Researcher: The target is a CheW-like domain-containing protein: MAQAQLPTLGQTTLLSATTGKLDVCLLPLWQKRLLLPAVTVLDVLPATGIKSPKKAKKNGLLGQILWNSEQVPVVNFEVLCGLSAASEPQKVAIIHSINHNEKLSHYAIALQAEPLAVKVKIAELEDLEKATVTAMEYLQVRYQEAMAVIPDLDALEAKILTLI

The starting design is a 66-residue minibinder: MFRRFLYLGILLYYSFMAMLRKLEEELEEAEEEDREEIEEEIEELIEEYIEEVEEIIEEYIRELRQ

Predicted structure:
Amino acid sequence: MAQAQLPTLGQTTLLSATTGKLDVCLLPLWQKRLLLPAVTVLDVLPATGIKSPKKAKKNGLLGQILWNSEQVPVVNFEVLCGLSAASEPQKVAIIHSINHNEKLSHYAIALQAEPLAVKVKIAELEDLEKATVTAMEYLQVRYQEAMAVIPDLDALEAKILTLI
Amino acid sequence: MFRRFLYLGILLYYSFMAMLRKLEEELEEAEEEDREEIEEEIEELIEEYIEEVEEIIEEYIRELRQ
């Protein structure tokens, strides 16, 4: 059951420098969480809609899901980063591609649970400078007592393009 | 290293690009009578992004001088 009200264009500002708060989504993965601006997350769907290829692939591409009359590729972010196996996803988050490429307008990230939408002050994020990051991760941060990763969406989208 | 400005800039950029992509898609699907309004929204978004980037840079420079 999707309960999150995702922001619409007319209800969200980019980033309020005067307040220092921004709307983000924490996307629960298998070992980590992703932290993304909420405006990048368009929808959350049950993973039961994923149409998997006949031969299972170990490259992190799980298949496709239908969203708004569009077939959207579904990936496991942590498998793309080197996790060898993951259990079946529970949800997918539909992400609006940030790069202009006709072959990839939207993609989906497989999740273990419903995303959490929060309004955070940037100062509440503790930068974990000593943490090892993969090629598709910019930073690991701590929000309260929870670990999250700010992904490199340019690298992620480039990787997805090589798989589709 | 002033890493706070790095991840603030990254998140701002992602937000801007996502909103821009939504407006560009609306423009492609818009009827002729609605196109000018959407184009104005795009211009306002770009101006807002530039202003936010300038504020980040100014804050970074201010902290360097301390």

Where do they meet?

Modeller: All structures and binding effects here are computed predictions, not measurements. The binder's first helix lies across hydrophobic target residues including Leu35, Pro37, Val39 and Ile122, with the target's Asp127 near one end and His96 and His100 near the other. The second helix meets target Leu14. Each candidate is compared with the reference, the best design so far.

Researcher: Estimate whether R21M with L45T and E52Y improves, impairs or maintains binding.

Modeller: Likely maintains, so the reference stays. Binder Met21 still rests against target His96 and His100 and adds Ile98, but lacks arginine's hydrogen bonds to the Ser97 and Asn99 backbone. Binder Thr45 loses target Leu14, which binder Tyr52 only grazes. The new packing may offset the losses.

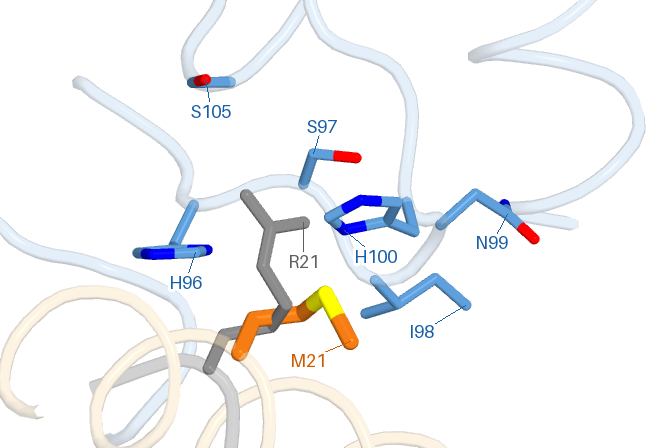
R21M near target His96, Ile98 and His100, with the old side chain gray, the new one orange and target residues blue. In every panel, a dashed line is a polar contact in that particular model; the text counts only contacts that most of the models share.

Researcher: M17K with A18V: keep or toss, binding-wise?

Modeller: Keep; predicted binding improves greatly, making this the reference. Binder Val18 retains alanine's contacts with target Val39 and Thr40 and also reaches His96, perhaps filling a small gap. Binder Lys17 lies against target Ile98, as methionine did. The two mutations' contributions cannot be separated.

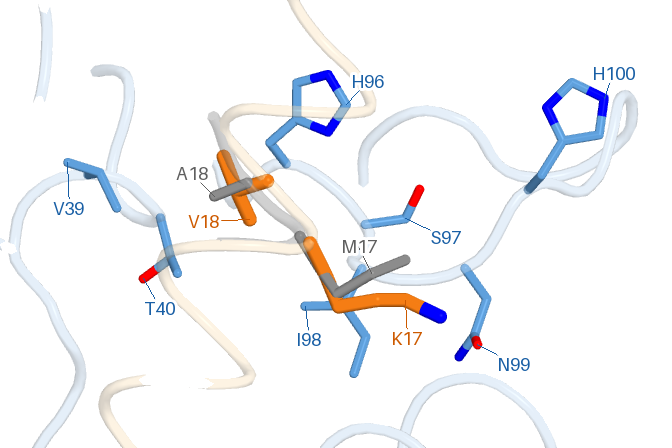
A18V and M17K beside target Val39, Thr40, His96 and Ile98.

Researcher: How would K22S with I56S change the binder's engagement with the target?

Modeller: It weakens predicted engagement. Binder Lys22 hydrogen-bonds to the backbone of target Val39 and leans on His96; serine loses the bond and scarcely reaches the histidine. Binder Ser56 gives up a faint contact with target Thr18. Serine may simply be too short, and neither mutation stays.

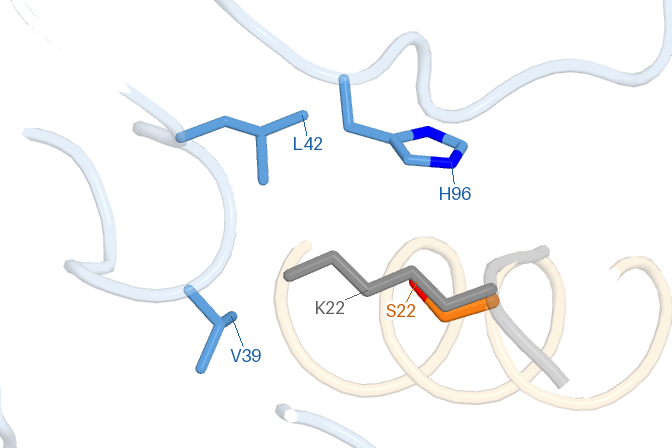
K22S near target Val39, Leu42 and His96.

Researcher: Would swapping the reference for the R3F, K22M candidate improve our hit?

Modeller: No, it's predicted to be a lateral change. Binder Phe3 touches target Asp127 without arginine's salt bridge. Binder Met22 trades the hydrogen bond to target Val39 for contact with target Leu6 and keeps His96. Nonpolar contact may roughly repay the lost polar interactions.

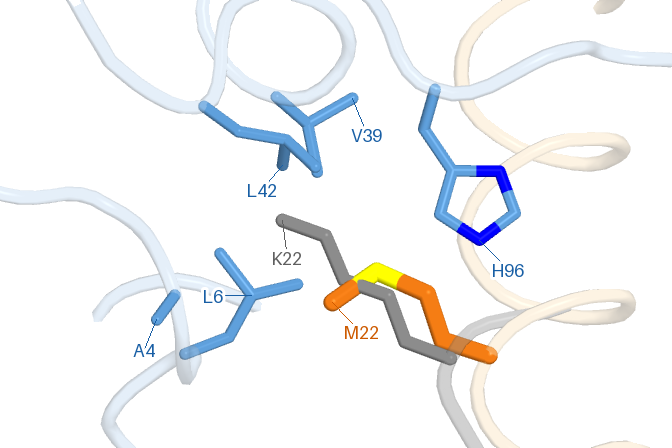
K22M among target Leu6, Val39 and His96.

Researcher: What is your estimate for R4D, V18F and E55Q together?

Modeller: They likely impair binding severely. Binder Asp4 loses target Ile122 and brings a negative charge near target Asp127. Binder Phe18 adds target Leu42, but binder Lys22 loses target His96, which could reflect crowding. Binder Gln55 drops a marginal contact with target Thr18. Repulsion, bulk or both could be responsible.

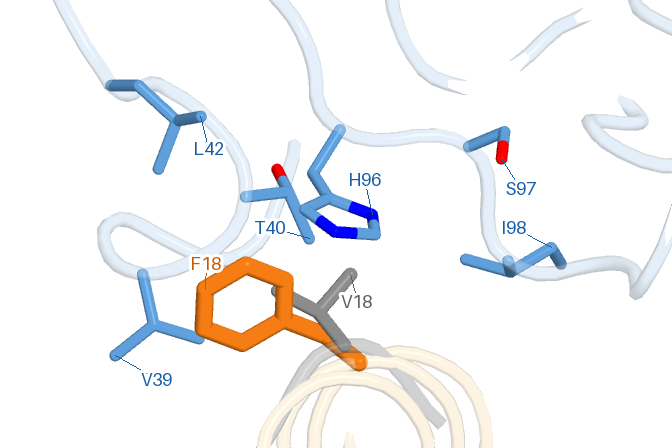
V18F beside target Val39, Thr40, Leu42 and His96.

Researcher: I10L with Y14E: keep or toss?

Modeller: Toss; modelled binding worsens. Binder Leu10 meets target Tyr138 as isoleucine did. Binder Glu14 stays against target Pro37 and Leu153, but loses tyrosine's contact with Ile98 and its hydrogen bonds to the Pro151 and Leu153 backbone. A carboxylate cannot donate hydrogen bonds and may be costly in these nonpolar surroundings.

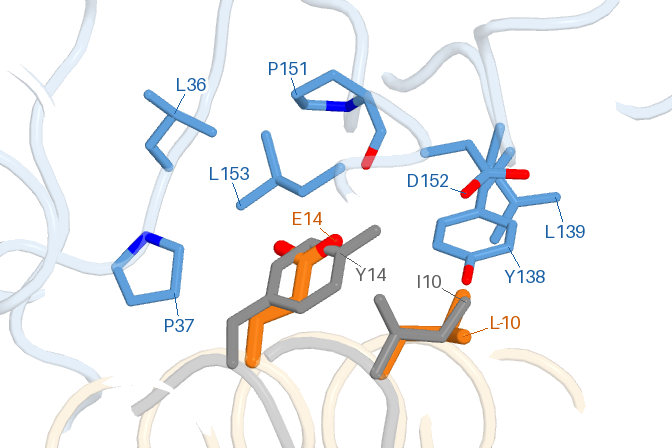
Y14E and I10L near target Pro37, Tyr138, Pro151 and Leu153.

Researcher: How would L12V, Y14Q and E37R change engagement?

Modeller: They leave predicted engagement about unchanged, and are not carried forward. Binder Gln14 keeps contact with target Pro37 and Leu153 and a hydrogen bond to the Pro151 backbone, suggesting that a neutral amide can stand in for tyrosine. The shorter binder Val12 only brushes target Leu14, and binder position 37 has no lasting contact either way.

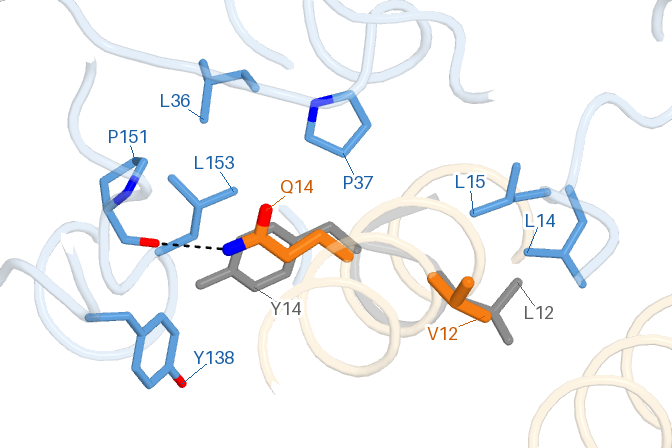
Y14Q and L12V with target Leu14, Pro37, Pro151 and Leu153.

Researcher: Would the E52M, I56T candidate improve on the reference?

Modeller: No, the prediction is a sideways move. Binder Met52 keeps target Leu14 and Leu15 but gives up glutamate's hydrogen bonds to Thr18 and the Leu15 backbone. Binder position 56 still only skims target Thr18. Binder Leu45 picks up target Leu14, possibly compensating.

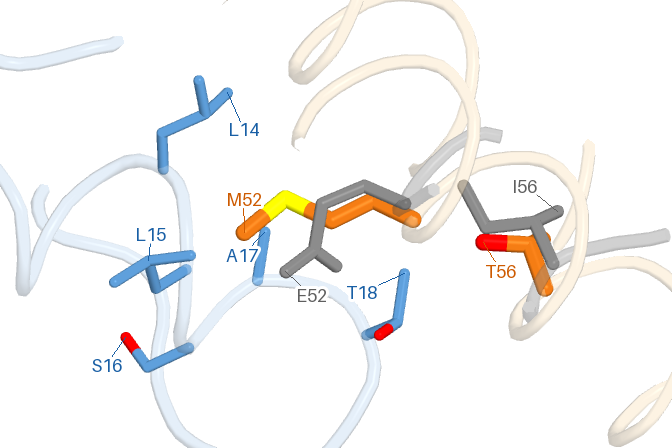
E52M and I56T beside target Leu14, Leu15 and Thr18.

Researcher: Does R3F with E55K improve, impair or maintain binding?

Modeller: Likely maintains, leaving the reference in place. Binder Phe3 stays against target Asp127 and Glu129, minus the salt bridge. Binder Lys55 makes fuller contact with target Thr18, while binder Glu52 loses its hydrogen bonds to that stretch. The contacts don't show why these losses cost so little.

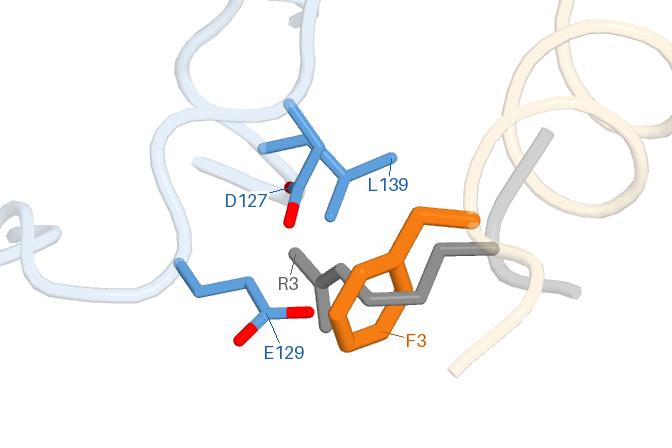
R3F near target Asp127, Glu129 and Leu139.

Researcher: R4E, L11Y and Y14Q: keep or toss?

Modeller: Keep; predicted binding improves, and all three enter the reference. Binder Leu11 touched target Leu35 and Pro37; tyrosine meets Leu22, Val24 and Pro37 and hydrogen-bonds to the Asp23 backbone. A ring with a polar tip plausibly suits this hydrophobic patch edged by backbone, though its effect isn't isolated. Binder Glu4 retains target Ile122, and binder Gln14 retains the bond to target Pro151.

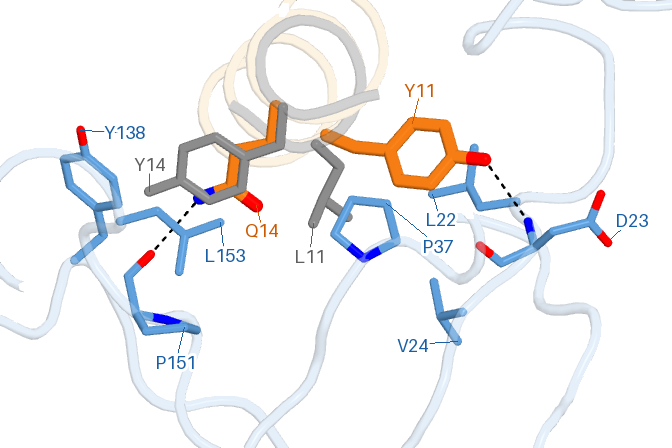
Y14Q and L11Y among target Leu22, Asp23, Val24, Pro37 and Pro151.

Researcher: What would Y13K with E52F do to engagement?

Modeller: They are expected to weaken it. Binder Tyr13 both rests on and hydrogen-bonds to target Asp154, whereas lysine offers just a salt bridge. Binder Phe52 exchanges target Ser16 for Leu14, Leu15 and Thr18. These look like fair trades, so the cause is unclear, although binder Leu6 and Leu8 lose target Leu139 and Ile122, respectively.

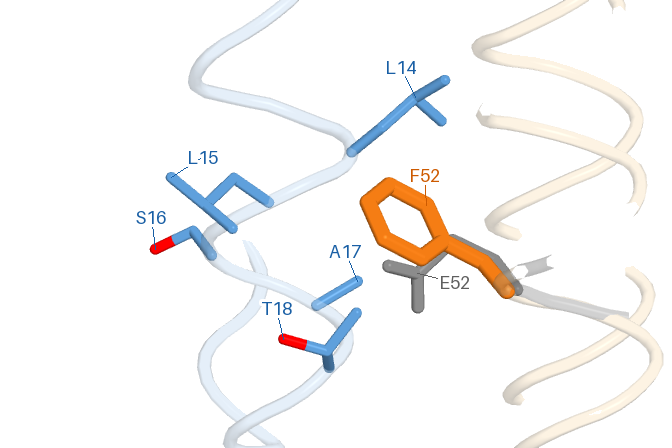
E52F beside target Leu14, Leu15, Ser16 and Thr18.

Researcher: Would switching to the K17R, V18L candidate improve our hit?

Modeller: No, it's a large predicted setback, even though binder Arg17 adds a salt bridge to target Asp154 and a hydrogen bond to the Ile98 backbone. Binder Leu18 lacks valine's contact with target Ile98, and binder Lys22 loses its bond to target Val39. As with phenylalanine, a larger residue at 18 may fit poorly, but neither change comes alone.

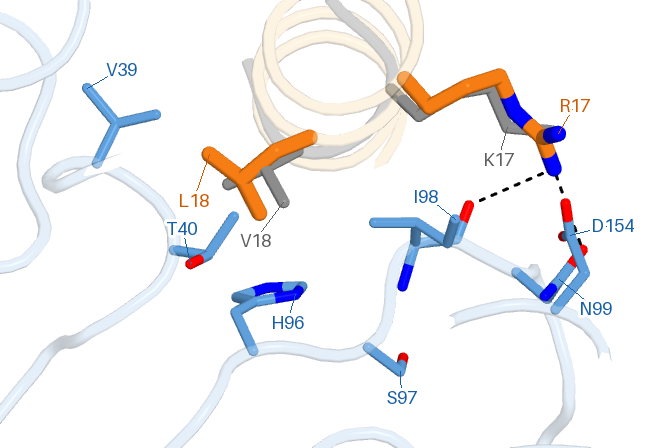
V18L and K17R near target Val39, His96, Ile98 and Asp154.

Researcher: Estimate the effect of R3F with E52S on binding.

Modeller: Likely improves, and this becomes the reference. Binder Phe3 gives up the salt bridge to target Asp127 but now reaches Leu125, Leu139 and Val141, a hydrophobic patch suited to a ring. Binder Ser52 touches target Leu14 instead of Ser16. The earlier R3F candidates missed that patch and gained nothing, so any benefit seems to depend on the other mutations present.

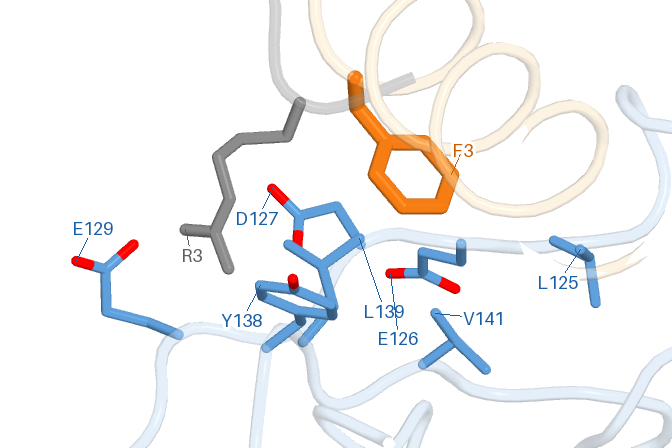
R3F among target Leu125, Asp127, Leu139 and Val141.

Researcher: L8V with I56Y: keep or toss?

Modeller: Toss; computed binding worsens. Binder Val8 settles against target Ala17 and Ile122, which leucine only grazed, while binder Tyr56 loses most of isoleucine's contact with target Thr18. The ring may fit badly there, but these mixed changes don't settle the cause.

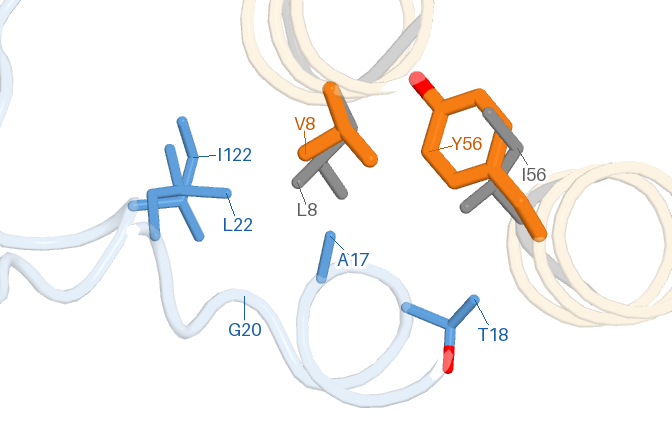
L8V and I56Y with target Ala17, Thr18 and Ile122.

Researcher: How would E37K with E55L change engagement?

Modeller: Modelled engagement stays much the same, so the reference stands. Binder position 37 remains off the interface. Binder Leu55 keeps contact with target Thr18 without glutamate's hydrogen bond, suggesting that this bond contributes little.

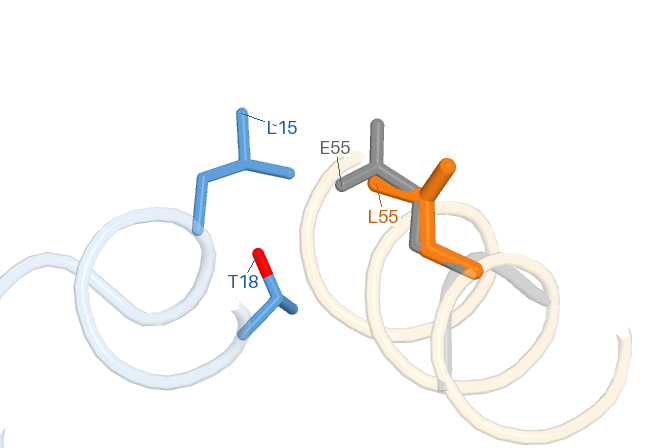
E55L near target Leu15 and Thr18.

Researcher: Would replacing the reference with the F3R, E24T candidate help?

Modeller: No, a setback is predicted. Binder Arg3 regains the salt bridge with target Asp127 but leaves Leu125, Leu139 and Val141. That supports a preference for the ring in this setting. However, binder Thr24 also moves against target His100 while binder Arg21 loses its hydrogen bond there, so the blame may be shared.

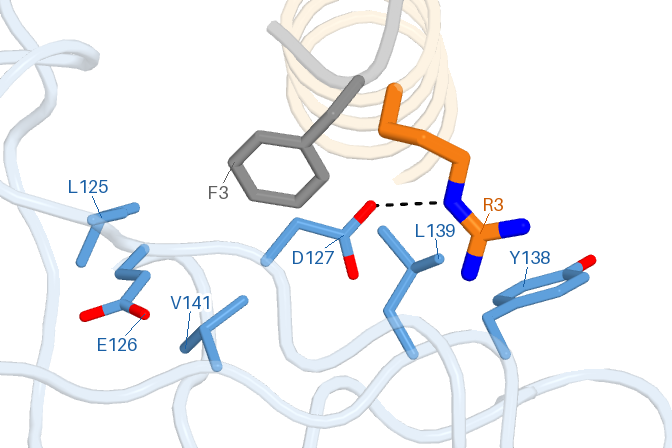
F3R beside target Leu125, Asp127, Leu139 and Val141.

Researcher: Estimate whether Y11I with E41Y improves, impairs or maintains binding.

Modeller: Likely impairs, by a wide margin. Binder Ile11 touches target Leu22, Leu35 and Pro37 but loses Ala17, Val24 and the Asp23 backbone bond. Binder Tyr41 makes a new contact with target Leu6. The whole binder shifts, and its Phe3 leaves the hydrophobic patch. Tyrosine at 11 may anchor the helix, though either mutation could drive the movement.

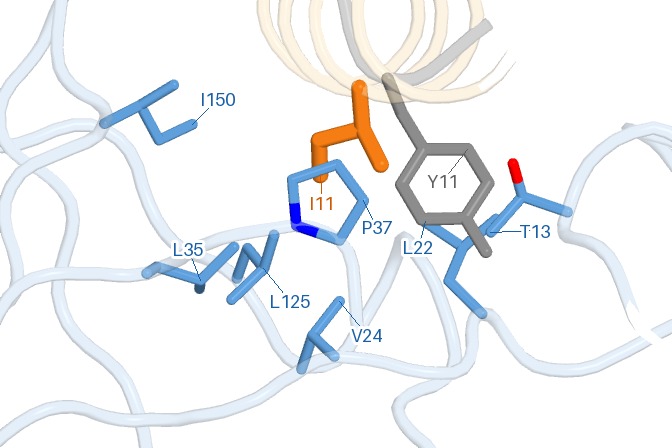
Y11I among target Leu22, Val24, Leu35 and Pro37.

Researcher: I10F with R21P: keep or toss?

Modeller: Toss; predicted binding worsens sharply. Binder Arg21 spans target His96, Ile98, Asn99 and His100, whereas proline retains only His100, without the hydrogen bond. Proline may also distort the helix, consistent with binder Lys22 and Glu25 losing their bonds to target Val39 and His96. Binder Phe10 trades target Leu139 for Ile150 and could contribute too.

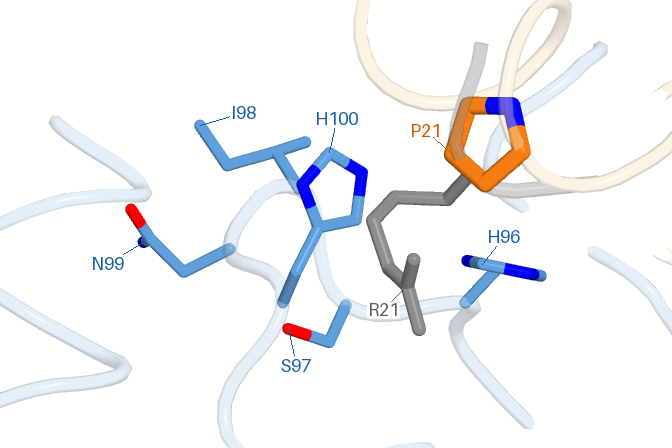
R21P near target His96, Ile98, Asn99 and His100.

Researcher: Which design is best overall?

Modeller: The one carrying R3F, R4E, L11Y, Y14Q, M17K, A18V and E52S. It is predicted to bind far better than the start, with a confidently modelled interface: MFFEFLYLGIYLYQSFKVMLRKLEEELEEAEEEDREEIEEEIEELIEEYIESVEEIIEEYIRELRQ

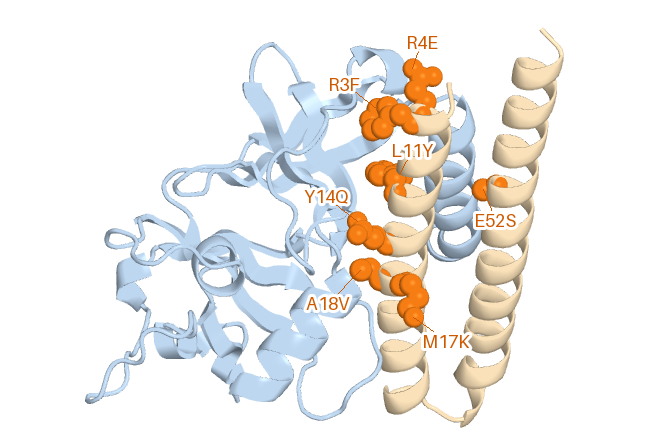
The final complex, with the target pale blue, the binder pale orange and side chains that differ from the start as orange spheres.

Researcher: What does this target want from a binder?

Modeller: The predictions favor an interface carried mainly by the first helix, although grouped mutations make each preference an inference. At binder position 3, they favor phenylalanine when it can reach target Leu125, Leu139 and Val141, with binder Tyr7 and Ile10 covering the neighboring hydrophobic surface. At 11, they favor tyrosine, which combines packing with a bond to the target's Asp23 backbone. Position 14 suits a neutral hydrogen-bond donor, glutamine or tyrosine, and 18 suits a compact valine against target Val39 and Thr40.

Further along, binder Arg21, Lys22 and Glu25 supply long polar side chains around target His96 and His100, though methionine appears tolerable at 21 or 22. The second helix covers target Leu14 to Thr18 and accepts more variety at binder positions 52 and 55.

The predictions disfavor candidates with larger residues at 18, glutamate at 14, aspartate at 4, isoleucine at 11, serine at 22 or proline within the first helix. An added salt bridge is no assurance of better predicted binding when packing is lost alongside it.